# A nanobody against ribosome hibernation promoting factor

The target was ribosome hibernation promoting factor from Gammaproteobacteria, and the binder was a nanobody of 117 residues. Nothing here was measured: every structure and every effect on binding was a computed prediction.

Target sequence: MRIDISGHQMDVTQALRDCVNDKLGKLSKHFEQHLDARVILSVDKLDQKAEATLHTPGKTLYADAIASDMYAAIDLLIDKLDRLVLKQKEKTKDHHRGDSAARSDSFG

Starting nanobody: EVQLVESGGGLVQTGGSLRLSCTASGSLISIRAMGWYRQVPGTQYELVAGIGLYGATYYEDSVKGRFTISRDNAKNTLYLQMNSLKPEDTGMYYCAGLRRGSRDPSWGQGTQVTVSS

This is the structural model for those sequences.
């Protein structure tokens, strides 16, 4: 997974980079293929905003979150990205039919 | 792999309530985000409610204020409280979870919810 982290109107500390890399890296385990992510951390007065764009096979996912603390904003961002992953899985019919038995015509 | 088993579906009149349960055969802590999906026959599956690792909840607009999702990690159980049910809520409801270290979600077998007018 490639993660590009930048700051807007703020410097991104190594601690923030490590936090984003760790938590967003764990999200990439839901994809076997190469995943590119762009993360922007920004501050406007009291609002701390974390936003991410994920380039996945066949789809681009975007989310943002705002909190009074940047680490809290990053946590909320991760939860929103997880929601988008769940939303993407709406189209996965064969796994949804719940059978342990294989259905060869639908595993693709 | 975690097995998920749903229960709590049934037949209910418009305005009624149901509580769905989803019990995991493994530790729920190994599951990052969980959700309830529903399928109306002939349509795609719809994520109606979700709950994230850090506690954030998600609700589809059509169910906001009527449905409440929660998880009890000690009991390995996900809940969906459904109030003020409408006929358009009729469908097969499935529990699913994004498991740590797995690319595919774990899915339950589903529980039928039928809301009569």
């Amino acid at each position: 997974m490639r993660i590009d982290i930048s700051g807007h109107q703020m410097d991104v500390t190594q601690a923030l980079r490590d936090c984003v890399n760790d938590k967003l890296g764990k999200l990439s385990k839901h994809f076997e293929q190469h995943l590119d992510a762009r993360v922007i951390l920004s501050v406007d007065k009291l609002d701390q905003k974390a936003e991410a764009t994920l380039h996945t096979p066949g789809k681009t996912l975007y989310a943002d979150a705002i909190a009074s603390d940047m680490y809290a904003a990053i946590d909320l961002l991760i939860d929103k990205l997880d929601r988008l992953v769940l939303k993407q899985k709406e189209k996965t019919k064969d796994h949804h039919r719940g059978d342990s038995a294989a259905r060869s015509d639908s595993f693709g | 792999e975690v097995q998920l088993v749903e229960s709590g579906g049934g037949l209910v009149q418009t305005g009624g309530s149901l509580r769905l349960s989803c019990t995991a055969s493994g530790s729920l802590i190994s599951i990052r985000a969980m959700g309830w999906y529903r399928q109306v026959p002939g349509t795609q599956y719809e994520l109606v409610a979700g709950i994230g690792l850090y506690g954030a909840t998600y609700y589809e607009d059509s169910v906001k204020g009527r449905f409440t999702i929660s998880r009890d990690n000690a009991k390995n159980t996900l809940y969906l409280q459904m109030n003020s049910l409408k006929p358009e809520d009729t469908g097969m409801y499935y529990c699913a979870g994004l498991r740590r270290g797995s690319r595919d979600p774990s899915w339950g077998q589903g529980t039928q919810v039928t809301v009569s007018s």

Numbering runs sequentially along each chain and follows no antibody scheme.

The starting design lay along the target helix that carries Asp75 through Glu90. At one end, CDR2 residues 53 to 56 gathered around target Asp79 with backbone hydrogen bonds. In the middle, Arg32 of CDR1 paired with target Asp82, while the nanobody's Tyr37, Leu47 and Leu98 surrounded target Leu86. CDR3 reached target His30, Glu32 and Lys89, and framework residues covered the far end of the helix.

Each round made substitutions in the baseline, the best nanobody up to that point.

## Round 1

Glycine 52 to alanine, glycine 55 to valine and arginine 103 to isoleucine were together predicted to impair binding severely. Both glycines had sat by target Asp79, and Arg103 had formed a salt bridge with target Glu32. The variant had no reliable pose, so its contacts were unknown. Crowding of the CDR2 turn and loss of the charge pair were both plausible causes.

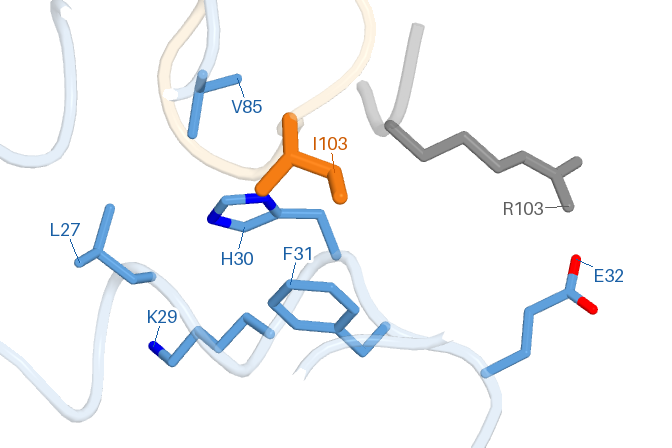
Arginine 103 to isoleucine, with the old side chain gray, the new one orange, and target residues including His30, Phe31 and Glu32 blue. These views use one predicted model apiece and draw its polar contacts as dashes; a bond that most other predictions lack is treated as absent in the text.

## Round 2

Changing arginine 99 to tyrosine left predicted binding essentially unchanged. Either side chain only grazed target His30, which suggested that neither contributed much to the interface. The baseline kept its arginine.

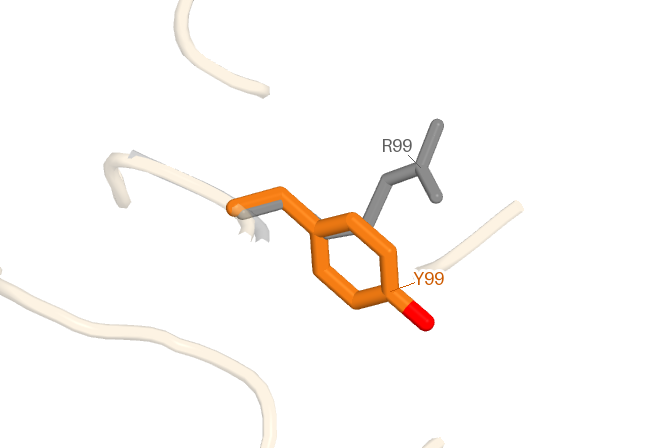
Arginine 99 to tyrosine, with no target residue near enough to draw.

## Round 3

This round combined arginine 32 to lysine, leucine 98 to glycine and arginine 99 to glutamate, and was predicted to impair binding greatly. Arg32 had paired with target Asp82, and Leu98 had rested against target His30, Val85 and Leu86. Lysine keeps the charge with less reach, while glycine removes the side chain entirely. No dependable complex emerged, and the effects could not be separated.

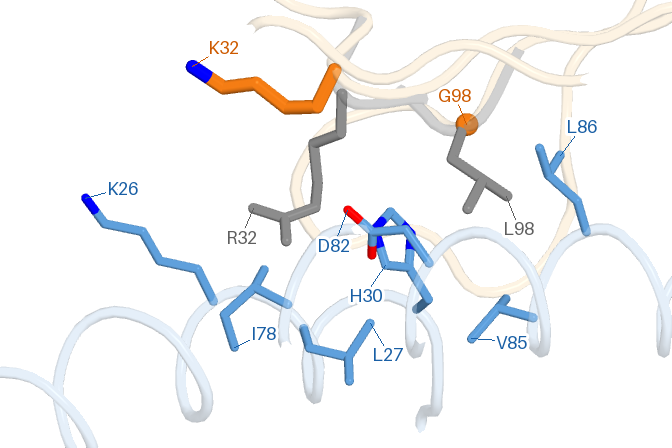
Arginine 32 to lysine and leucine 98 to glycine, overlaid on the baseline pose near target His30, Asp82 and Leu86.

## Round 4

On its own, glycine 52 to asparagine was predicted to impair binding sharply. Gly52 had only brushed target Asp79, but it led into the turn that held that carboxylate. The variant could not be placed with confidence. As with the earlier alanine, a side chain here may have lacked room or distorted the turn.

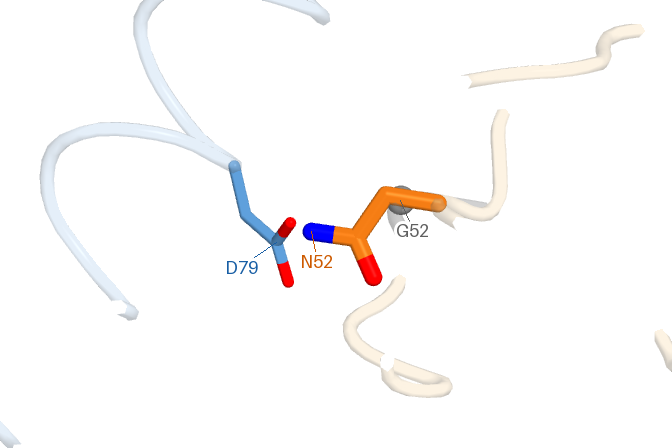
Glycine 52 to asparagine, overlaid on the baseline pose beside target Asp79.

## Round 5

Arginine 32 to aspartate, aspartate 104 to leucine and proline 105 to lysine came next, and were predicted to impair binding badly. The pose was uncertain, but the old geometry suggested repulsion at both sites: an acid facing target Asp82, and a lysine where Pro105 had leaned on target Lys89.

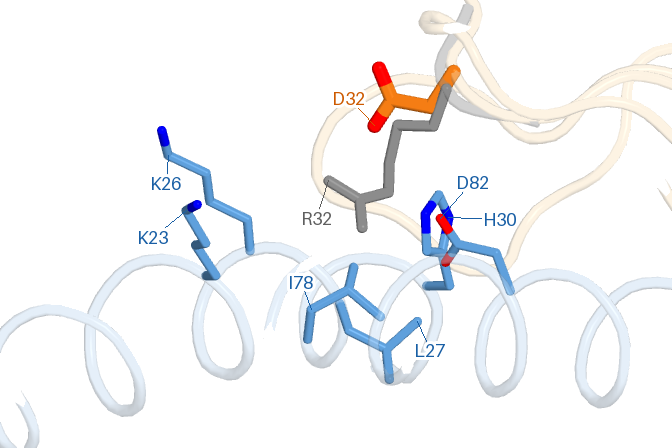
Arginine 32 to aspartate, overlaid on the baseline pose near target His30 and Asp82.

## Round 6

The combination of leucine 53 to lysine, leucine 98 to tyrosine and aspartate 104 to histidine was predicted to impair binding heavily. No trustworthy contacts could be read. Tyrosine may have been too large for leucine's place among target His30, Val85 and Leu86, though the changes beside target Asp79 and Lys89 could also have mattered.

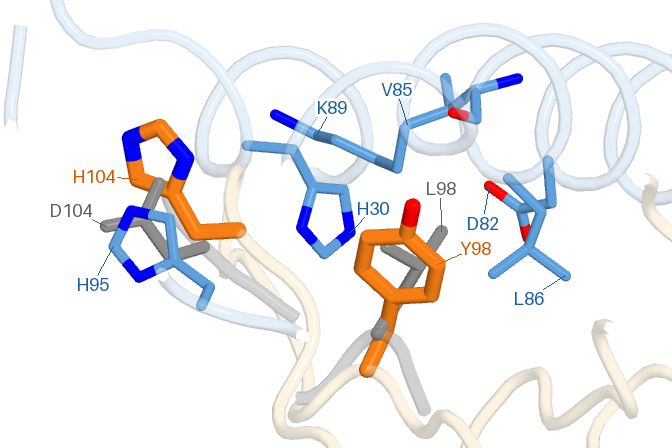
Leucine 98 to tyrosine and aspartate 104 to histidine, overlaid on the baseline pose near target Val85, Leu86 and Lys89.

## Round 7

Arginine 32 to glutamate, made alone, was predicted to impair binding severely. The arginine had lain against target His30 while forming its salt bridge with Asp82. Although the new pose was unresolved, the likely explanation was that attraction had become repulsion on an acidic stretch of the helix.

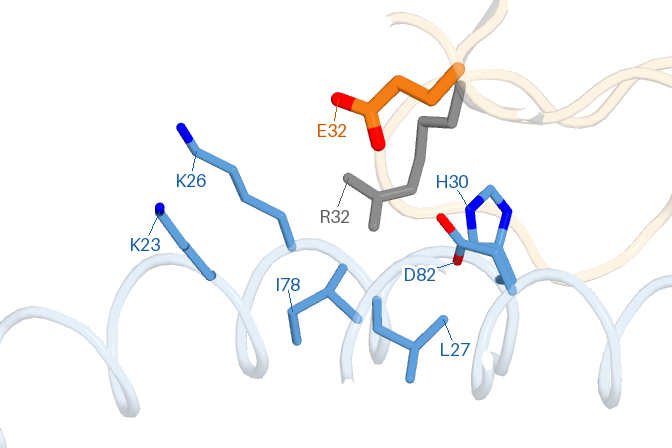
Arginine 32 to glutamate, overlaid on the baseline pose near target His30 and Asp82.

## Round 8

Taken together, methionine 34 to alanine, tyrosine 54 to leucine and aspartate 104 to glutamine were predicted to impair binding greatly, and gave no settled pose. Tyr54 had covered target Asp75, Ile78 and Asp79, a surface leucine might span less well. Met34 hardly met the target, but this residue usually points into a nanobody's core, so alanine may have loosened the fold.

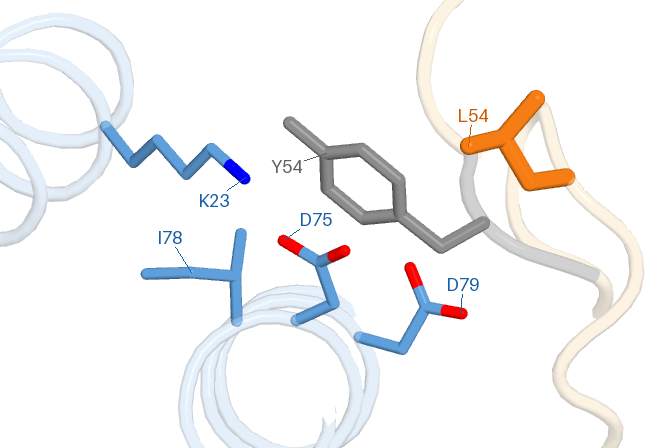
Tyrosine 54 to leucine, overlaid on the baseline pose near target Asp75, Ile78 and Asp79.

## Round 9

The single substitution glycine 35 to valine was predicted to impair binding, plainly though less drastically than the earlier losses. Gly35 had sat just within reach of target Leu86. A branched side chain may have intruded on that leucine's space, but there was no reliable pose to confirm it.

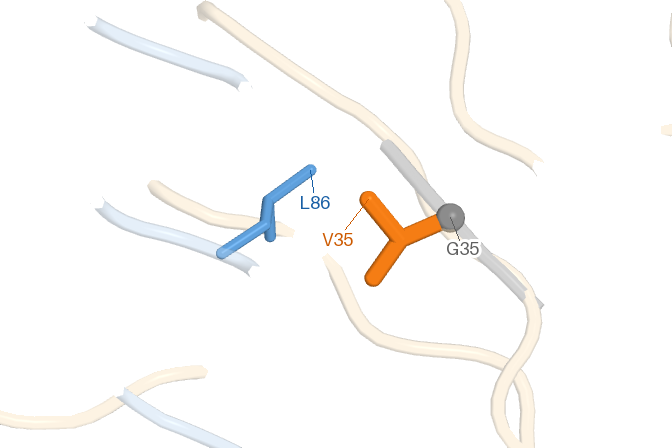
Glycine 35 to valine, overlaid on the baseline pose beside target Leu86.

## Round 10

Changing only leucine 98 to glutamine was predicted to impair binding sharply. Leucine had offered a nonpolar surface to target Val85 and Leu86, next to His30. The variant's placement was uncertain. Glutamine is similar in size, but its amide would probably be costly to bury there.

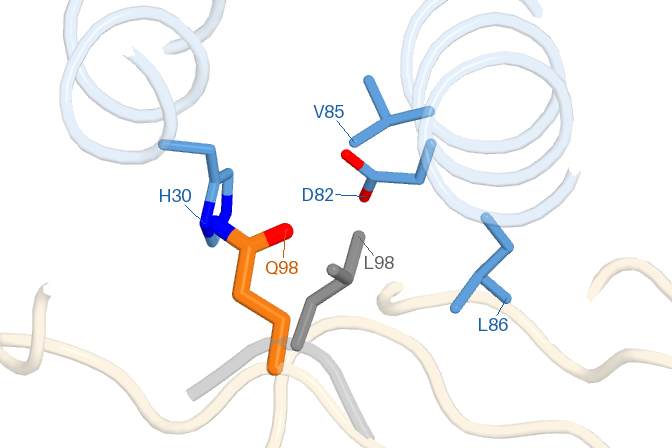
Leucine 98 to glutamine, overlaid on the baseline pose near target His30, Val85 and Leu86.

## Round 11

Arginine 32 to serine, aspartate 104 to serine and proline 105 to tyrosine were jointly predicted to impair binding badly. No convincing complex formed in the prediction. Serine could not reproduce the salt bridge to target Asp82, and losing the proline may also have reshaped CDR3 beside target Lys89.

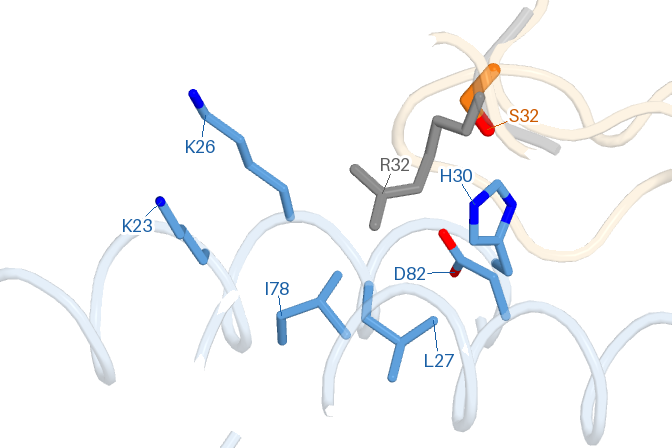
Arginine 32 to serine, overlaid on the baseline pose near target His30 and Asp82.

## Round 12

Glycine 35 to valine returned with tyrosine 54 to aspartate and tyrosine 58 to glutamate, a set predicted to impair binding severely. The pose was again unreliable. The loss exceeded that from valine alone, perhaps because Asp54 brought negative charge toward target Asp75 and Asp79, or because the ring resting on target Arg83 was gone.

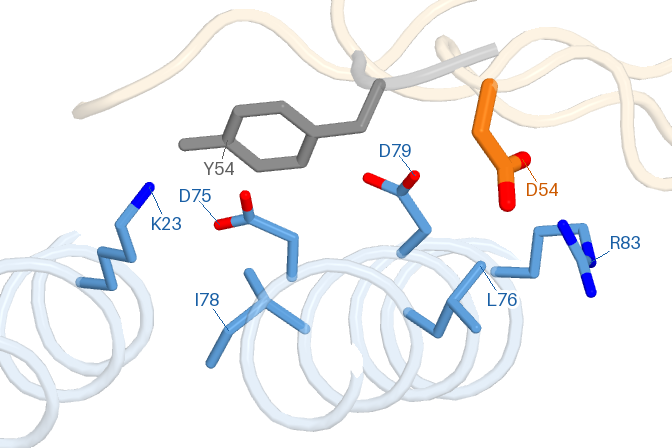
Tyrosine 54 to aspartate, with target Asp75, Ile78, Asp79 and Arg83.

## Round 13

Arginine 32 to glutamate, tyrosine 58 to tryptophan and leucine 98 to methionine were predicted to impair binding heavily, leaving no interpretable interface. The charge reversal opposite target Asp82 had already been very damaging alone, so this round said little about the more conservative tryptophan and methionine.

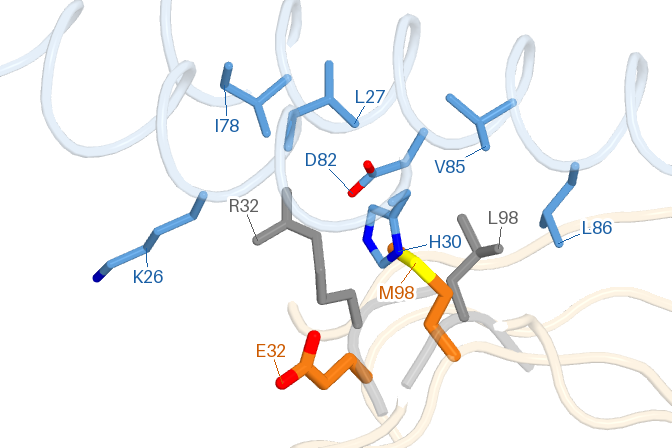
Arginine 32 to glutamate and leucine 98 to methionine, overlaid on the baseline pose near target His30, Asp82 and Leu86.

## Round 14

Alanine 56 to histidine was predicted to improve binding greatly. Alanine had touched target Asp79 and made a backbone hydrogen bond to it. Histidine kept both interactions, added a side-chain hydrogen bond to the same aspartate, and reached target Leu76. Its ring apparently suited this spot because it could both donate to a carboxylate and lie against a nonpolar neighbor. His56 entered the baseline.

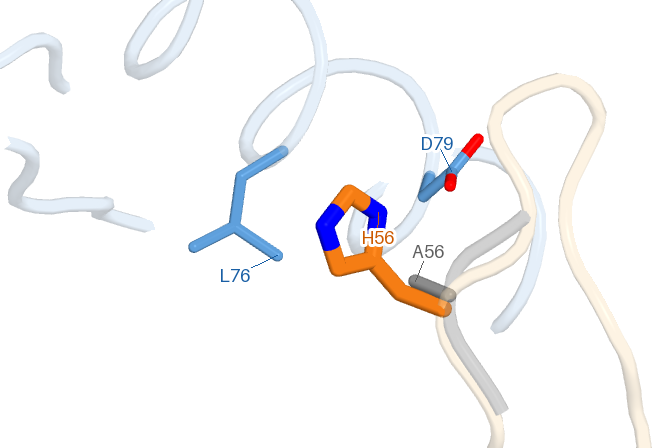
Alanine 56 to histidine, with target Leu76 and Asp79.

## Round 15

Leucine 53 to serine was predicted to impair binding sharply. The backbone hydrogen bond to target Asp79 survived, and the nanobody's Leu98 even gained contact with target Asp82, so the contacts did not explain the loss. The baseline retained leucine.

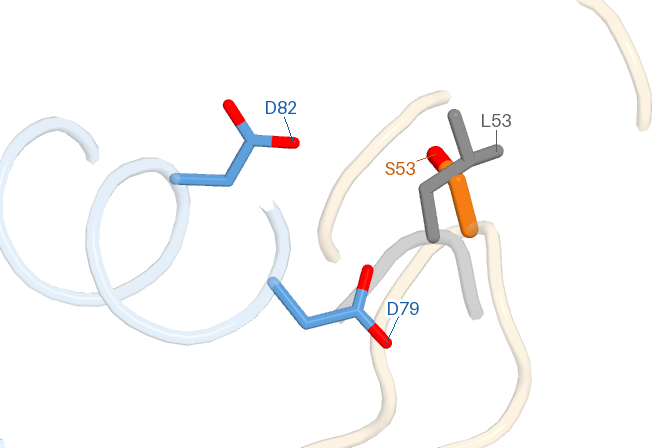
Leucine 53 to serine, with target Asp79 and Asp82.

## Round 16

With leucine 98 to threonine, binding was predicted to be severely impaired. In this baseline Leu98 had nestled against target Val85 and Leu86, whereas the variant had no dependable pose. Threonine is shorter and more polar and, like glutamine, probably made a poor partner for that hydrophobic patch.

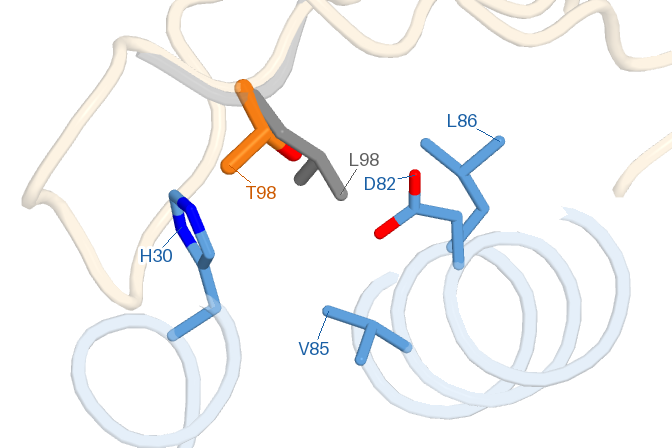
Leucine 98 to threonine, overlaid on the baseline pose near target Val85 and Leu86.

## Round 17

Glycine 50 to phenylalanine was predicted to improve binding. Where glycine had scarcely reached target Leu86, the ring packed against Asp82, Arg83 and Leu86, apparently filling a gap over the helix.

Nearby binder residues adjusted. Arg32 and Leu98 gained packing against target Asp82, while Leu47 picked up target Arg83 and lost both its contact with Leu86 and its backbone hydrogen bond to Glu90. Phe50 joined His56 in the baseline.

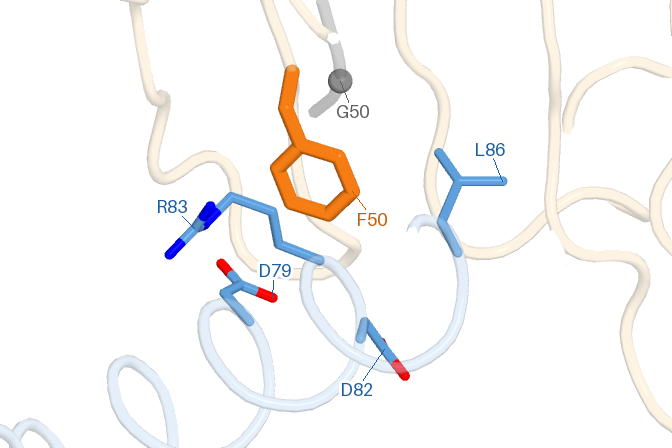
Glycine 50 to phenylalanine, with target Asp82, Arg83 and Leu86.

## Round 18

Isoleucine 29 to serine, leucine 53 to serine and arginine 103 to proline were together predicted to improve binding, and all were carried forward. Position 29 had no consistent target contact before or after. Ser53 kept the backbone hydrogen bond to target Asp79 and added backbone and side-chain bonds to Asp82. Pro103 gave up the salt bridge to target Glu32 and the contact with His30, but still lay against Phe31 and Glu32 and kept the backbone bond to Lys89. The nanobody's Arg32 traded its packing on target His30 and Asp82 for a hydrogen bond to His30.

Ser53 had been harmful alone in round 15, where it made no bonds to Asp82. Its value may therefore have depended on Phe50 or the accompanying substitutions, or those substitutions may have outweighed its cost. None could be credited individually.

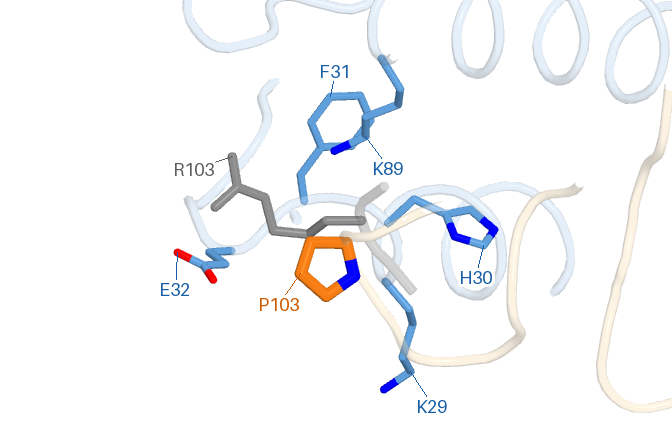
Arginine 103 to proline, with target His30, Phe31, Glu32 and Lys89.

## Round 19

Leucine 98 to asparagine, glycine 101 to serine and serine 102 to tyrosine were predicted to impair binding greatly, and were not kept. Leu98 had contacted target His30, Asp82, Val85 and Leu86, Gly101 had skimmed target Lys29, and Ser102 had made a backbone hydrogen bond to target His30. The variant could not be placed reliably. Another polar residue at 98 was a reasonable suspect, though its effect was not isolated.

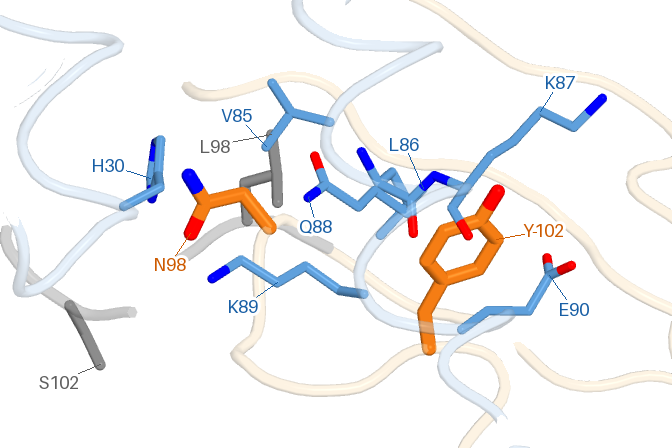
Leucine 98 to asparagine and serine 102 to tyrosine, overlaid on the baseline pose near target His30, Val85, Leu86 and Lys89.

## The final design and what the target wants

The best design came from round 18 and carried Ser29, Phe50, Ser53, His56 and Pro103. It had a confidently modelled interface and was predicted to bind far better than the start.

Final nanobody: EVQLVESGGGLVQTGGSLRLSCTASGSLSSIRAMGWYRQVPGTQYELVAFIGSYGHTYYEDSVKGRFTISRDNAKNTLYLQMNSLKPEDTGMYYCAGLRRGSPDPSWGQGTQVTVSS

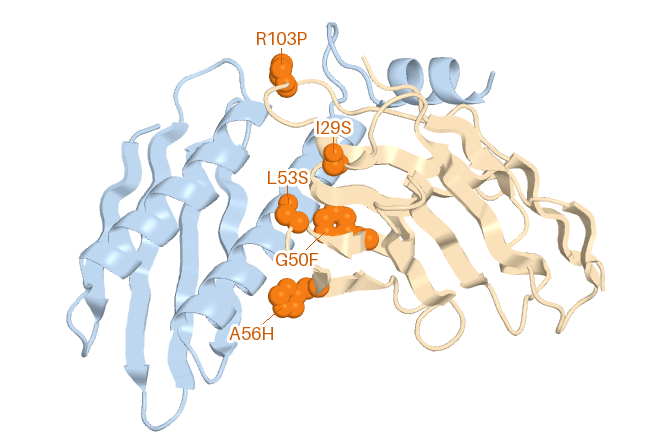
The final complex, with the target pale blue, the nanobody pale orange, and side chains that differ from the start as orange spheres.

The predictions favored a binder that met the target's acidic helix face with hydrogen bond donors and positive charge. That meant Arg32 opposite target Asp82, and a CDR2 turn around target Asp79 with histidine at 56. Beside this polar patch they favored nonpolar packing: an aromatic ring at binder position 50 over target Arg83 and Leu86, and leucine at 98 against target Val85 and Leu86. The nanobody's tyrosines 37, 54 and 58 lined the same helix, although none was tested alone. CDR3 held target His30 and Lys89 through backbone hydrogen bonds, and its salt bridge to Glu32 was dispensable in the final combination.

The predictions argued against an acid at binder position 32, polar residues at 98, and added bulk at glycines 35 and 52. Serine at 53 was accepted only alongside other changes. The gains that could be traced to single substitutions came from enlarging small residues, at 50 and 56, where the new side chain reached more of the helix and left the bonds to target Asp79 and Asp82 in place.